A helical minibinder against a Campylobacter tetratricopeptide repeat protein

A protein surface that mixes aromatic rings and aliphatic groups with amides and charges poses a problem of matching. A partner gains by covering the nonpolar patches, but it must also compensate the polar groups between them for the water they lose. The target in this case, a tetratricopeptide repeat protein from an uncultured Campylobacter sp., presented such a surface across several helices, and its partner was a three-helix minibinder of 69 residues.

Target sequence: MKKKCNDGDVGSCGFLGALYNDGEKIQKDISKAILYYDKACNGGHELSCGLLSDMYQAGKGVKMDITKAAVYYKKGCDLNSLLSCSNFANFNYYIANDKKKATEYYKKACDLGKNKKMPLL

Starting binder sequence: KLSREKIEKIIKENIAITREIAKASGNEKVAKLLIENQKRFIKFLLNIMKKQGLEPFTPEELKKIEKEA

Predicted structure:
Amino acid sequence: MKKKCNDGDVGSCGFLGALYNDGEKIQKDISKAILYYDKACNGGHELSCGLLSDMYQAGKGVKMDITKAAVYYKKGCDLNSLLSCSNFANFNYYIANDKKKATEYYKKACDLGKNKKMPLL
Amino acid sequence: KLSREKIEKIIKENIAITREIAKASGNEKVAKLLIENQKRFIKFLLNIMKKQGLEPFTPEELKKIEKEA
Repeated sequence: MKKKCNDGDVGSCGFLGALYNDGEKIQKDISKAILYYDKACNGGHELSCGLLSDMYQAGKGVKMDITKAAVYYKKGCDLNSLLSCSNFANFNYYIANDKKKATEYYKKACDLGKNKKMPLL
Repeated sequence: KLSREKIEKIIKENIAITREIAKASGNEKVAKLLIENQKRFIKFLLNIMKKQGLEPFTPEELKKIEKEA
């Protein structure tokens, strides 16, 4: 699994992130969970971007950090996640006070919603 | 930084925007995902209230805000 992740298998990276996050089969290690989720997300694994953004938004296992959550919302939105686009728009509208950028990303979320192919849940 | 009043307005606006995106999708599965996402965003806002020393909205207050949205 670790070797596959190092060789660019983003699914293996996401799985390692999950293993370290839940701690059922190996010792829980949130720092390593973040490391592998981040690698997976940057490699195009949409689900790992979503998991990281949720962790930082909720402060689950990490200190709540909406700015870091927004970084992963943007990356997930670039991978055509409707929910990530909506959350990035929310961040820009309500937190960053950038109404123009928020409108842009709400529009993208609407367009993705009209697409019958949904990104991963 | 954010007043209780401002956060209430944000919740109302987010409910309205969520309805618009769900309507545009025409898809019940998308609508359900958007509602769950809205609940997570509201939970995040309640956390912000706590960190600012504000009394978070109660479930009763949230139901009233949802009705008014």

All complexes of target and binder were modelled, so the structures and binding outcomes are predictions rather than measurements.

The starting binder met the target with two helices. On helix 1, Ile10, Glu13 and Asn14 gathered around target Tyr94, and Asn14 also formed a hydrogen bond to target Asn90. Further along, Ile17, Ile21, Ala24 and Ser25 followed the target helix that bears Tyr106, Ala109, Cys110 and Gly113. On helix 2, Leu33 and Leu34 lay against target Leu83 and Leu82, Asn37 was hydrogen bonded to target Asn87, and Phe41 covered target Asn90 and Tyr94. Binder Phe44 rested on target Gln57, Met64 and Ile66. Each design was made from, and compared with, the best one up to that point, called the baseline.

The substitution K67E left predicted binding essentially unchanged. Neither lysine nor glutamate at this helix 3 position kept any lasting contact with the target, which probably explains why reversing the charge mattered so little. Lys67 was retained.

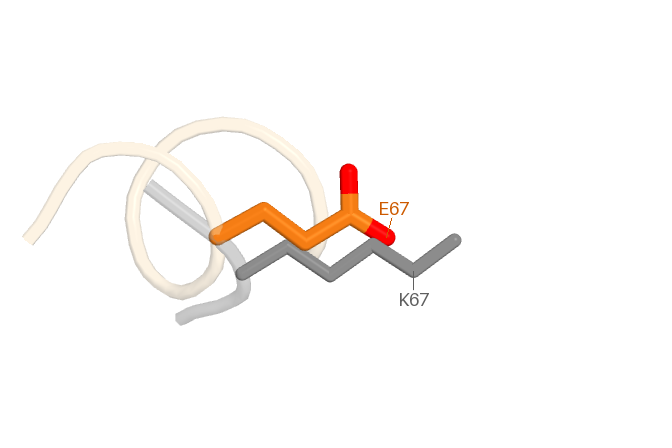
K67E, with the old side chain in gray and the new in orange; target residues, blue in the close-ups, are too distant to be drawn here. Throughout, dashed lines are the polar contacts of just the one model drawn; the text goes by what most predictions agree on, which may be fewer bonds.

With V30Q, in helix 2, the modelled interface deteriorated. Valine had rested against target Met118, whereas glutamine only grazed target Leu82 and Gly113. A compact nonpolar contact had apparently been exchanged for a flexible amide that found no polar partner.

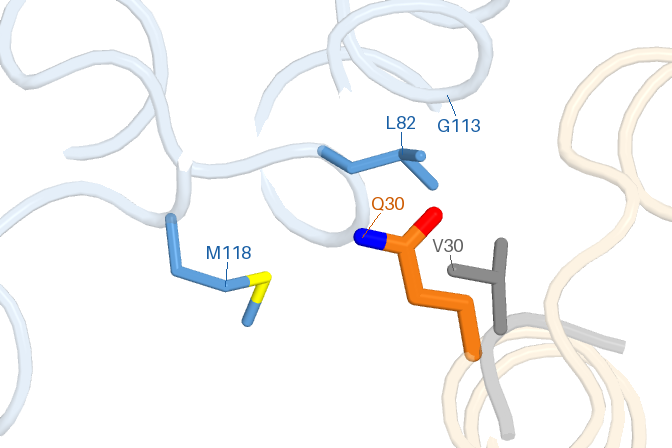
V30Q beside target Leu82, Gly113 and Met118.

A design combining V30A and R40F was predicted to diminish binding. Alanine kept only a faint touch on target Met118 and Leu82. Further along helix 2, Arg40 had skimmed target Asp54, Gln57 and Leu83, and phenylalanine settled more closely on target Asp54, Gln57 and Ala58. The shortened side chain at 30 or the placement of a nonpolar ring against a carboxylate could have been responsible.

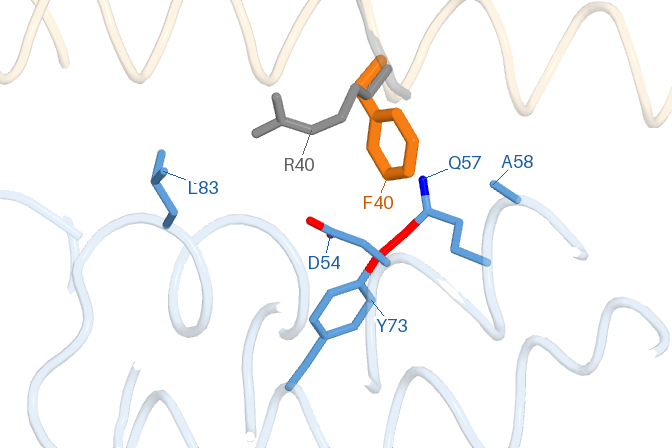
R40F among target Asp54, Gln57, Ala58, Tyr73 and Leu83.

The modelled interface deteriorated when R40T was paired with K51V. Threonine retained just a glancing contact with target Gln57, and valine scarcely reached target Met64, on which Lys51 of helix 2 had lain. Both substitutions put short, β-branched residues in a helix, so lost reach and lower helix propensity were both plausible costs.

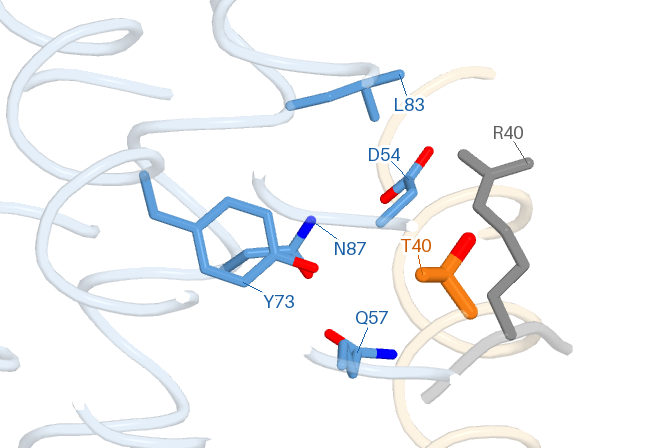
R40T with target Asp54, Gln57, Tyr73, Leu83 and Asn87.

In helix 1, E13M was predicted to diminish binding. Glutamate had lain against target Tyr94, and methionine kept that contact while extending to target Tyr93. The contacts did not explain the result, since the design with the broader packing fared worse.

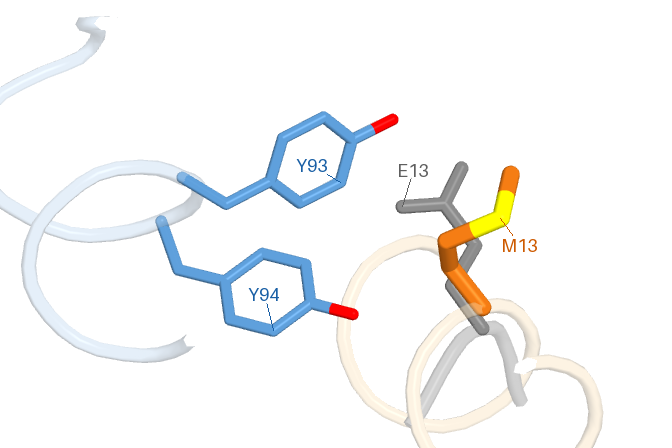
E13M next to target Tyr93 and Tyr94.

I21N and L34F together caused the modelled interface to deteriorate severely. Ile21 had occupied the patch formed by target Tyr106, Ala109 and Cys110, and Leu34 had met target Leu82. The new design could not be placed reliably on the target. An amide on a nonpolar patch or an oversized ring in a leucine's space might each have disrupted the fit.

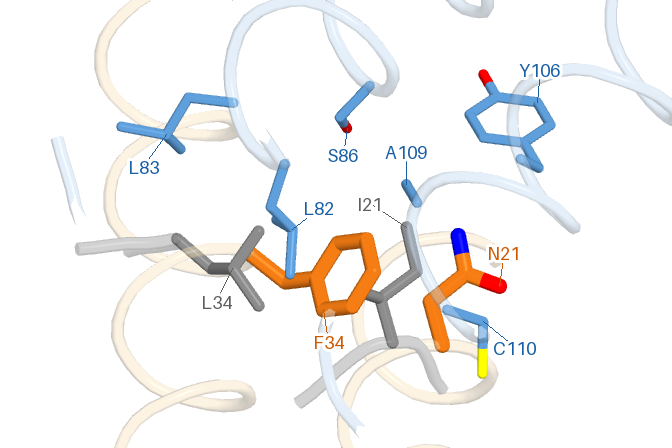
L34F and I21N with target Leu82, Leu83, Ser86, Tyr106, Ala109 and Cys110.

The substitution S25I was predicted to boost binding. Serine, near the end of helix 1, had contacted target Gly113, and isoleucine covered target Cys110 as well. Because glycine lacks a side chain, it leaves a shallow recess on a helix surface, which the larger nonpolar residue probably filled better. This design became the baseline.

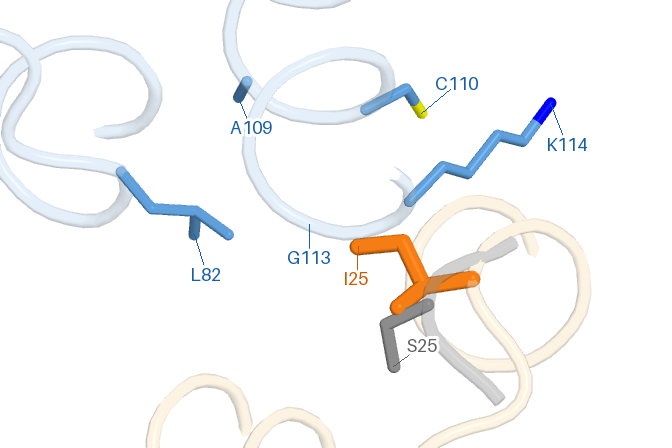
S25I near target Leu82, Ala109, Cys110, Gly113 and Lys114.

N27D made no appreciable difference to the modelled interface. In the loop between the binder's first two helices, neither the amide nor the similarly shaped carboxylate engaged the target consistently. The substitution was not carried forward.

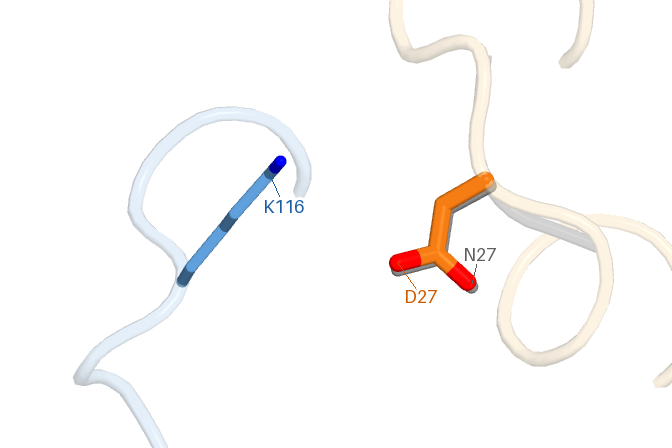
N27D and target Lys116.

With I25T, predicted binding diminished sharply. Threonine stayed on target Gly113 but lost target Cys110, reproducing the contact pattern of serine. Since threonine shares the β-branch of isoleucine, branching alone seemed insufficient, and the position more likely depended on nonpolar bulk and reach.

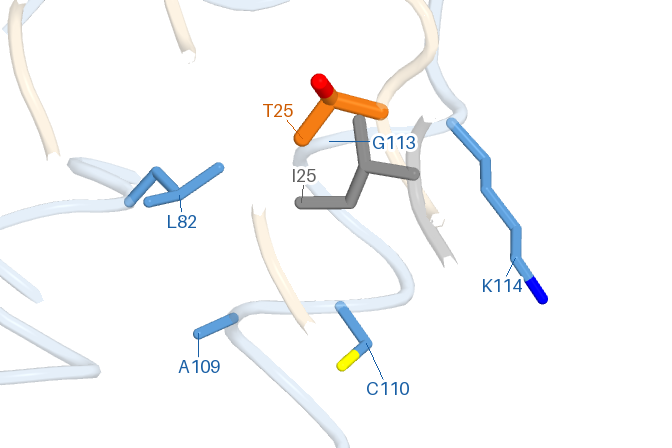
I25T near target Ala109, Cys110, Gly113 and Lys114.

The modelled interface deteriorated greatly in a design bearing I25S and V30P. The return to serine gave up target Cys110. Val30 only brushed target Leu82 in this baseline, whereas proline sat against target Gly113, and binder Asn27 gained a hydrogen bond to the backbone of that glycine. These additions did not compensate. Serine had already fared worse than isoleucine, and proline may have imposed a further cost on helix 2.

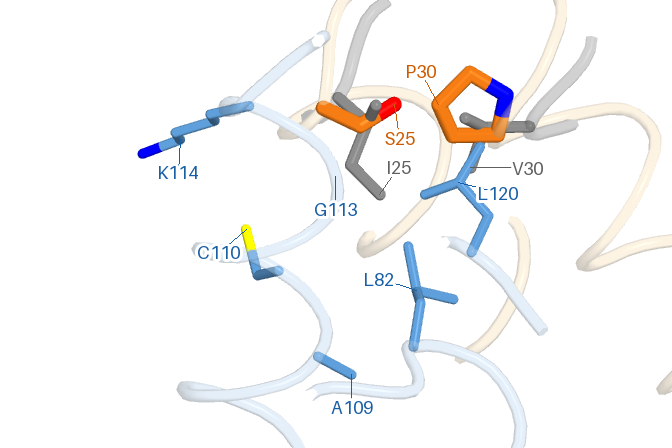
I25S and V30P with target residues including Leu82, Cys110, Gly113 and Leu120.

F41V was predicted to diminish binding by a wide margin. The phenyl ring had reached from helix 2 to target Asn90 and Tyr94, and with valine no dependable binding arrangement emerged. As a lone substitution, this pointed to Phe41 as an anchor, probably because a small branched side chain could not replace its broad surface against the tyrosine.

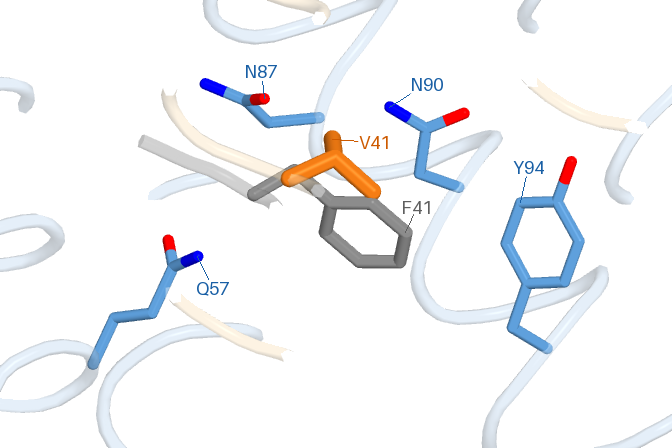
F41V facing target Gln57, Asn87, Asn90 and Tyr94.

When N14W and I17W were introduced together, the modelled interface deteriorated drastically. Asn14 had lain on target Tyr94, with a backbone hydrogen bond to that residue and a hydrogen bond to target Asn90, while Ile17 had touched target Tyr106. The placement of the new design was uncertain. Two indoles a helical turn apart may simply have been too large, although neither could be blamed individually.

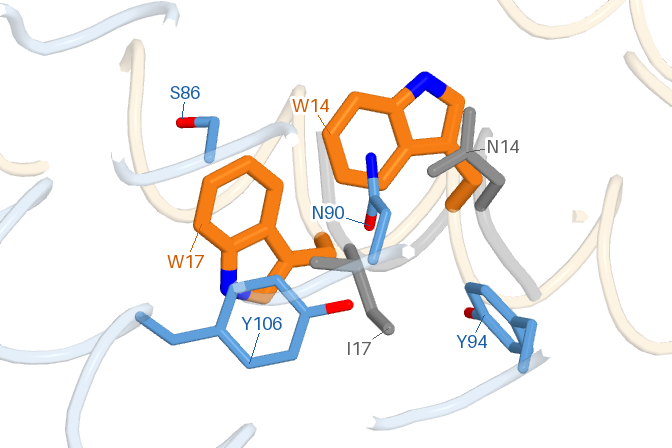
N14W and I17W with target Ser86, Asn90, Tyr94 and Tyr106.

The pair N14H and N47R left predicted binding about where it was. Histidine preserved the packing and the backbone hydrogen bond with target Tyr94 but lost the bond to target Asn90, and binder Glu13 ceased to lie against the tyrosine. On helix 2, arginine contacted target Met64 as Asn47 had. The bond to Asn90 thus appeared dispensable, unless the arginine offset its loss. Neither substitution was kept.

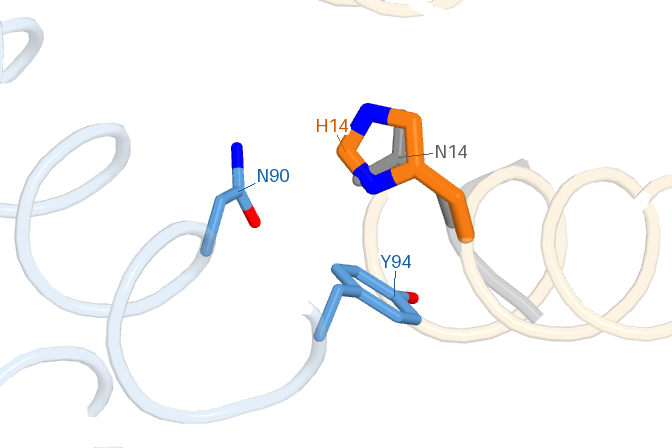
N14H beside target Asn90 and Tyr94.

A design with I21K and N37M was predicted to diminish binding greatly. Ile21 had covered target Tyr106 and Cys110, and Asn37 had combined contact with target Leu83 and a hydrogen bond to target Asn87. No trustworthy complex was obtained afterwards. Lysine would bring a charge onto a nonpolar patch, and methionine could not reproduce the amide's hydrogen bond, so either might have accounted for the loss.

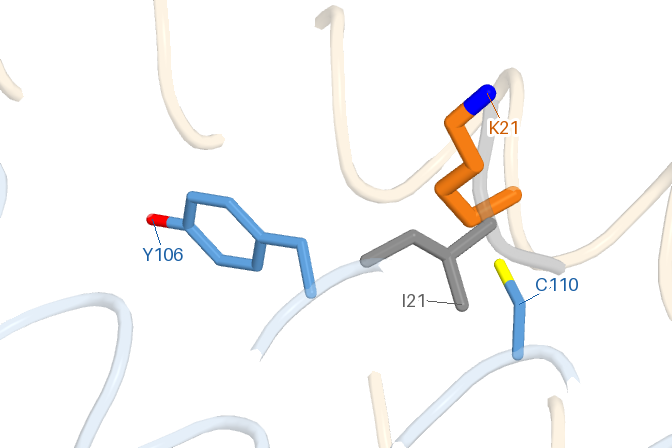
I21K, superimposed on the pose of the earlier design, with target Tyr106 and Cys110.

L34P brought a steep deterioration of the modelled interface. Where leucine had pressed against target Leu82, proline made only marginal contact with target Leu82 and Leu83. Helix 1 was affected too, as binder Ala24 took over the contact with target Cys110 from Ile25. Proline lacks the backbone NH needed for helical hydrogen bonding, so distortion of helix 2 probably compounded the lost packing.

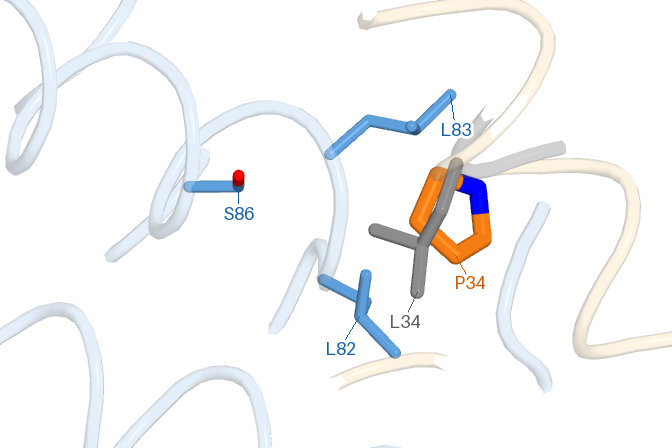
L34P opposite target Leu82, Leu83 and Ser86.

With E20A, the modelled interface improved. Neither residue at this helix 1 position made persistent contact with the target, so the contacts offered no explanation. The high helix propensity of alanine, or the removal of a charge, may have helped indirectly. Ala20 joined Ile25 in the baseline.

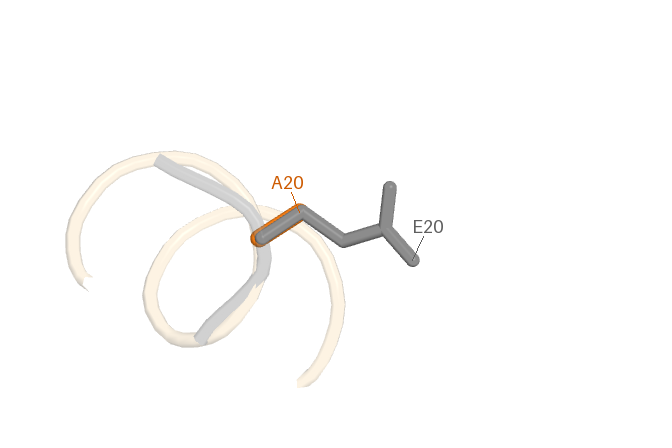
E20A, with no target residue near enough to be drawn.

Predicted binding held roughly steady with K51L. Lysine had lain along target Met64, and leucine hardly touched it. That contact therefore seemed to contribute little, which suggested that its weakening alone had not accounted for the earlier result with R40T and K51V. Lys51 stayed in place.

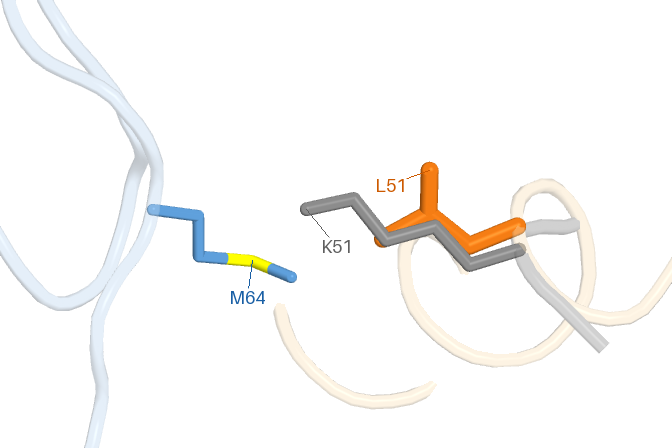
K51L beside target Met64.

The combination of I21M and R40K was predicted to boost binding. Methionine maintained the contacts of isoleucine with target Tyr106 and Cys110 and, unlike the asparagine and lysine tried there, kept the position nonpolar. In this baseline Arg40 made a backbone hydrogen bond with target Gln57, and lysine preserved it while adding a salt bridge to target Asp54. The ion pair was a plausible source of the gain, but neither substitution was tested alone. Both were adopted.

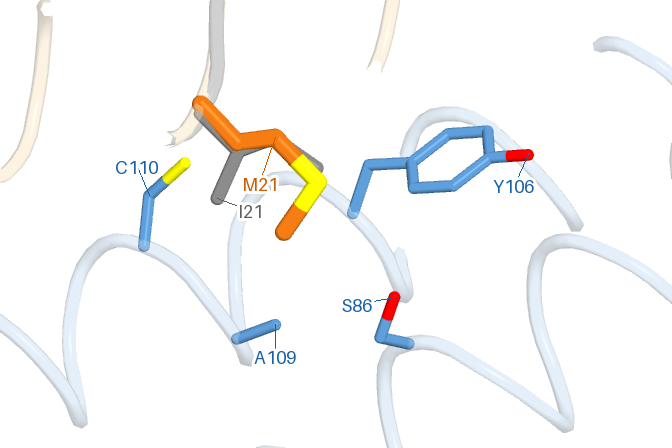
I21M among target Ser86, Tyr106, Ala109 and Cys110.

That design, carrying E20A, I21M, S25I and R40K, was the best overall. Its interface was modelled with confidence, and its predicted binding was far better than that of the starting binder.

Final binder sequence: KLSREKIEKIIKENIAITRAMAKAIGNEKVAKLLIENQKKFIKFLLNIMKKQGLEPFTPEELKKIEKEA

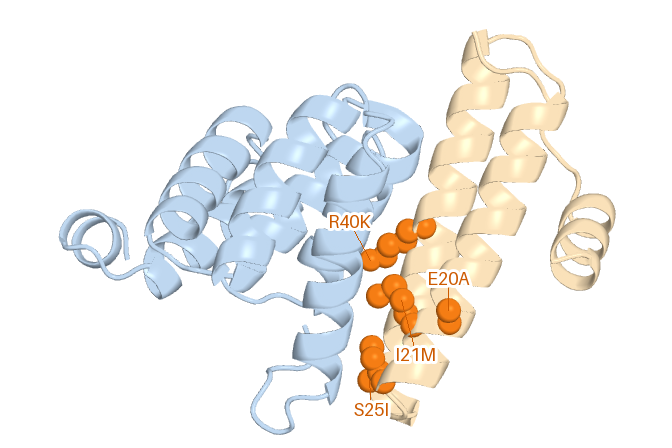
The whole final complex, with the target in pale blue, the binder in pale orange and the side chains changed by E20A, I21M, S25I and R40K as orange spheres.

Taken together, the predictions favored a binder that laid a nonpolar ridge along target Tyr106, Cys110 and Gly113, formed by Ile17, methionine or isoleucine at 21, and isoleucine rather than a small hydroxyl residue at 25. They also favored the large ring of Phe41 against target Tyr94, which was further enclosed by Ile10, Glu13 and a modestly sized polar residue at 14, either asparagine or histidine. On helix 2, the preferred design kept leucines at 33 and 34 by target Leu83 and Leu82, the amide of Asn37 for target Asn87, and Phe44 over target Gln57, Met64 and Ile66, while Lys40 answered the charge of target Asp54. Alanine was preferred to glutamate at 20 despite making no steady contact, and the single substitutions at binder positions 27, 51 and 67 made little difference.

The predictions disfavored valine at 41, proline at 34, glutamine at 30 and methionine at 13. With less certainty, because the substitutions came in pairs, they also argued against polar or charged residues at 21, tryptophans at 14 and 17, and loss of the amide at 37. Additional contact was not enough in itself, and the favored contacts were those that matched the local chemistry, with hydrocarbon over nonpolar patches and polar partners for the target's amides and carboxylate.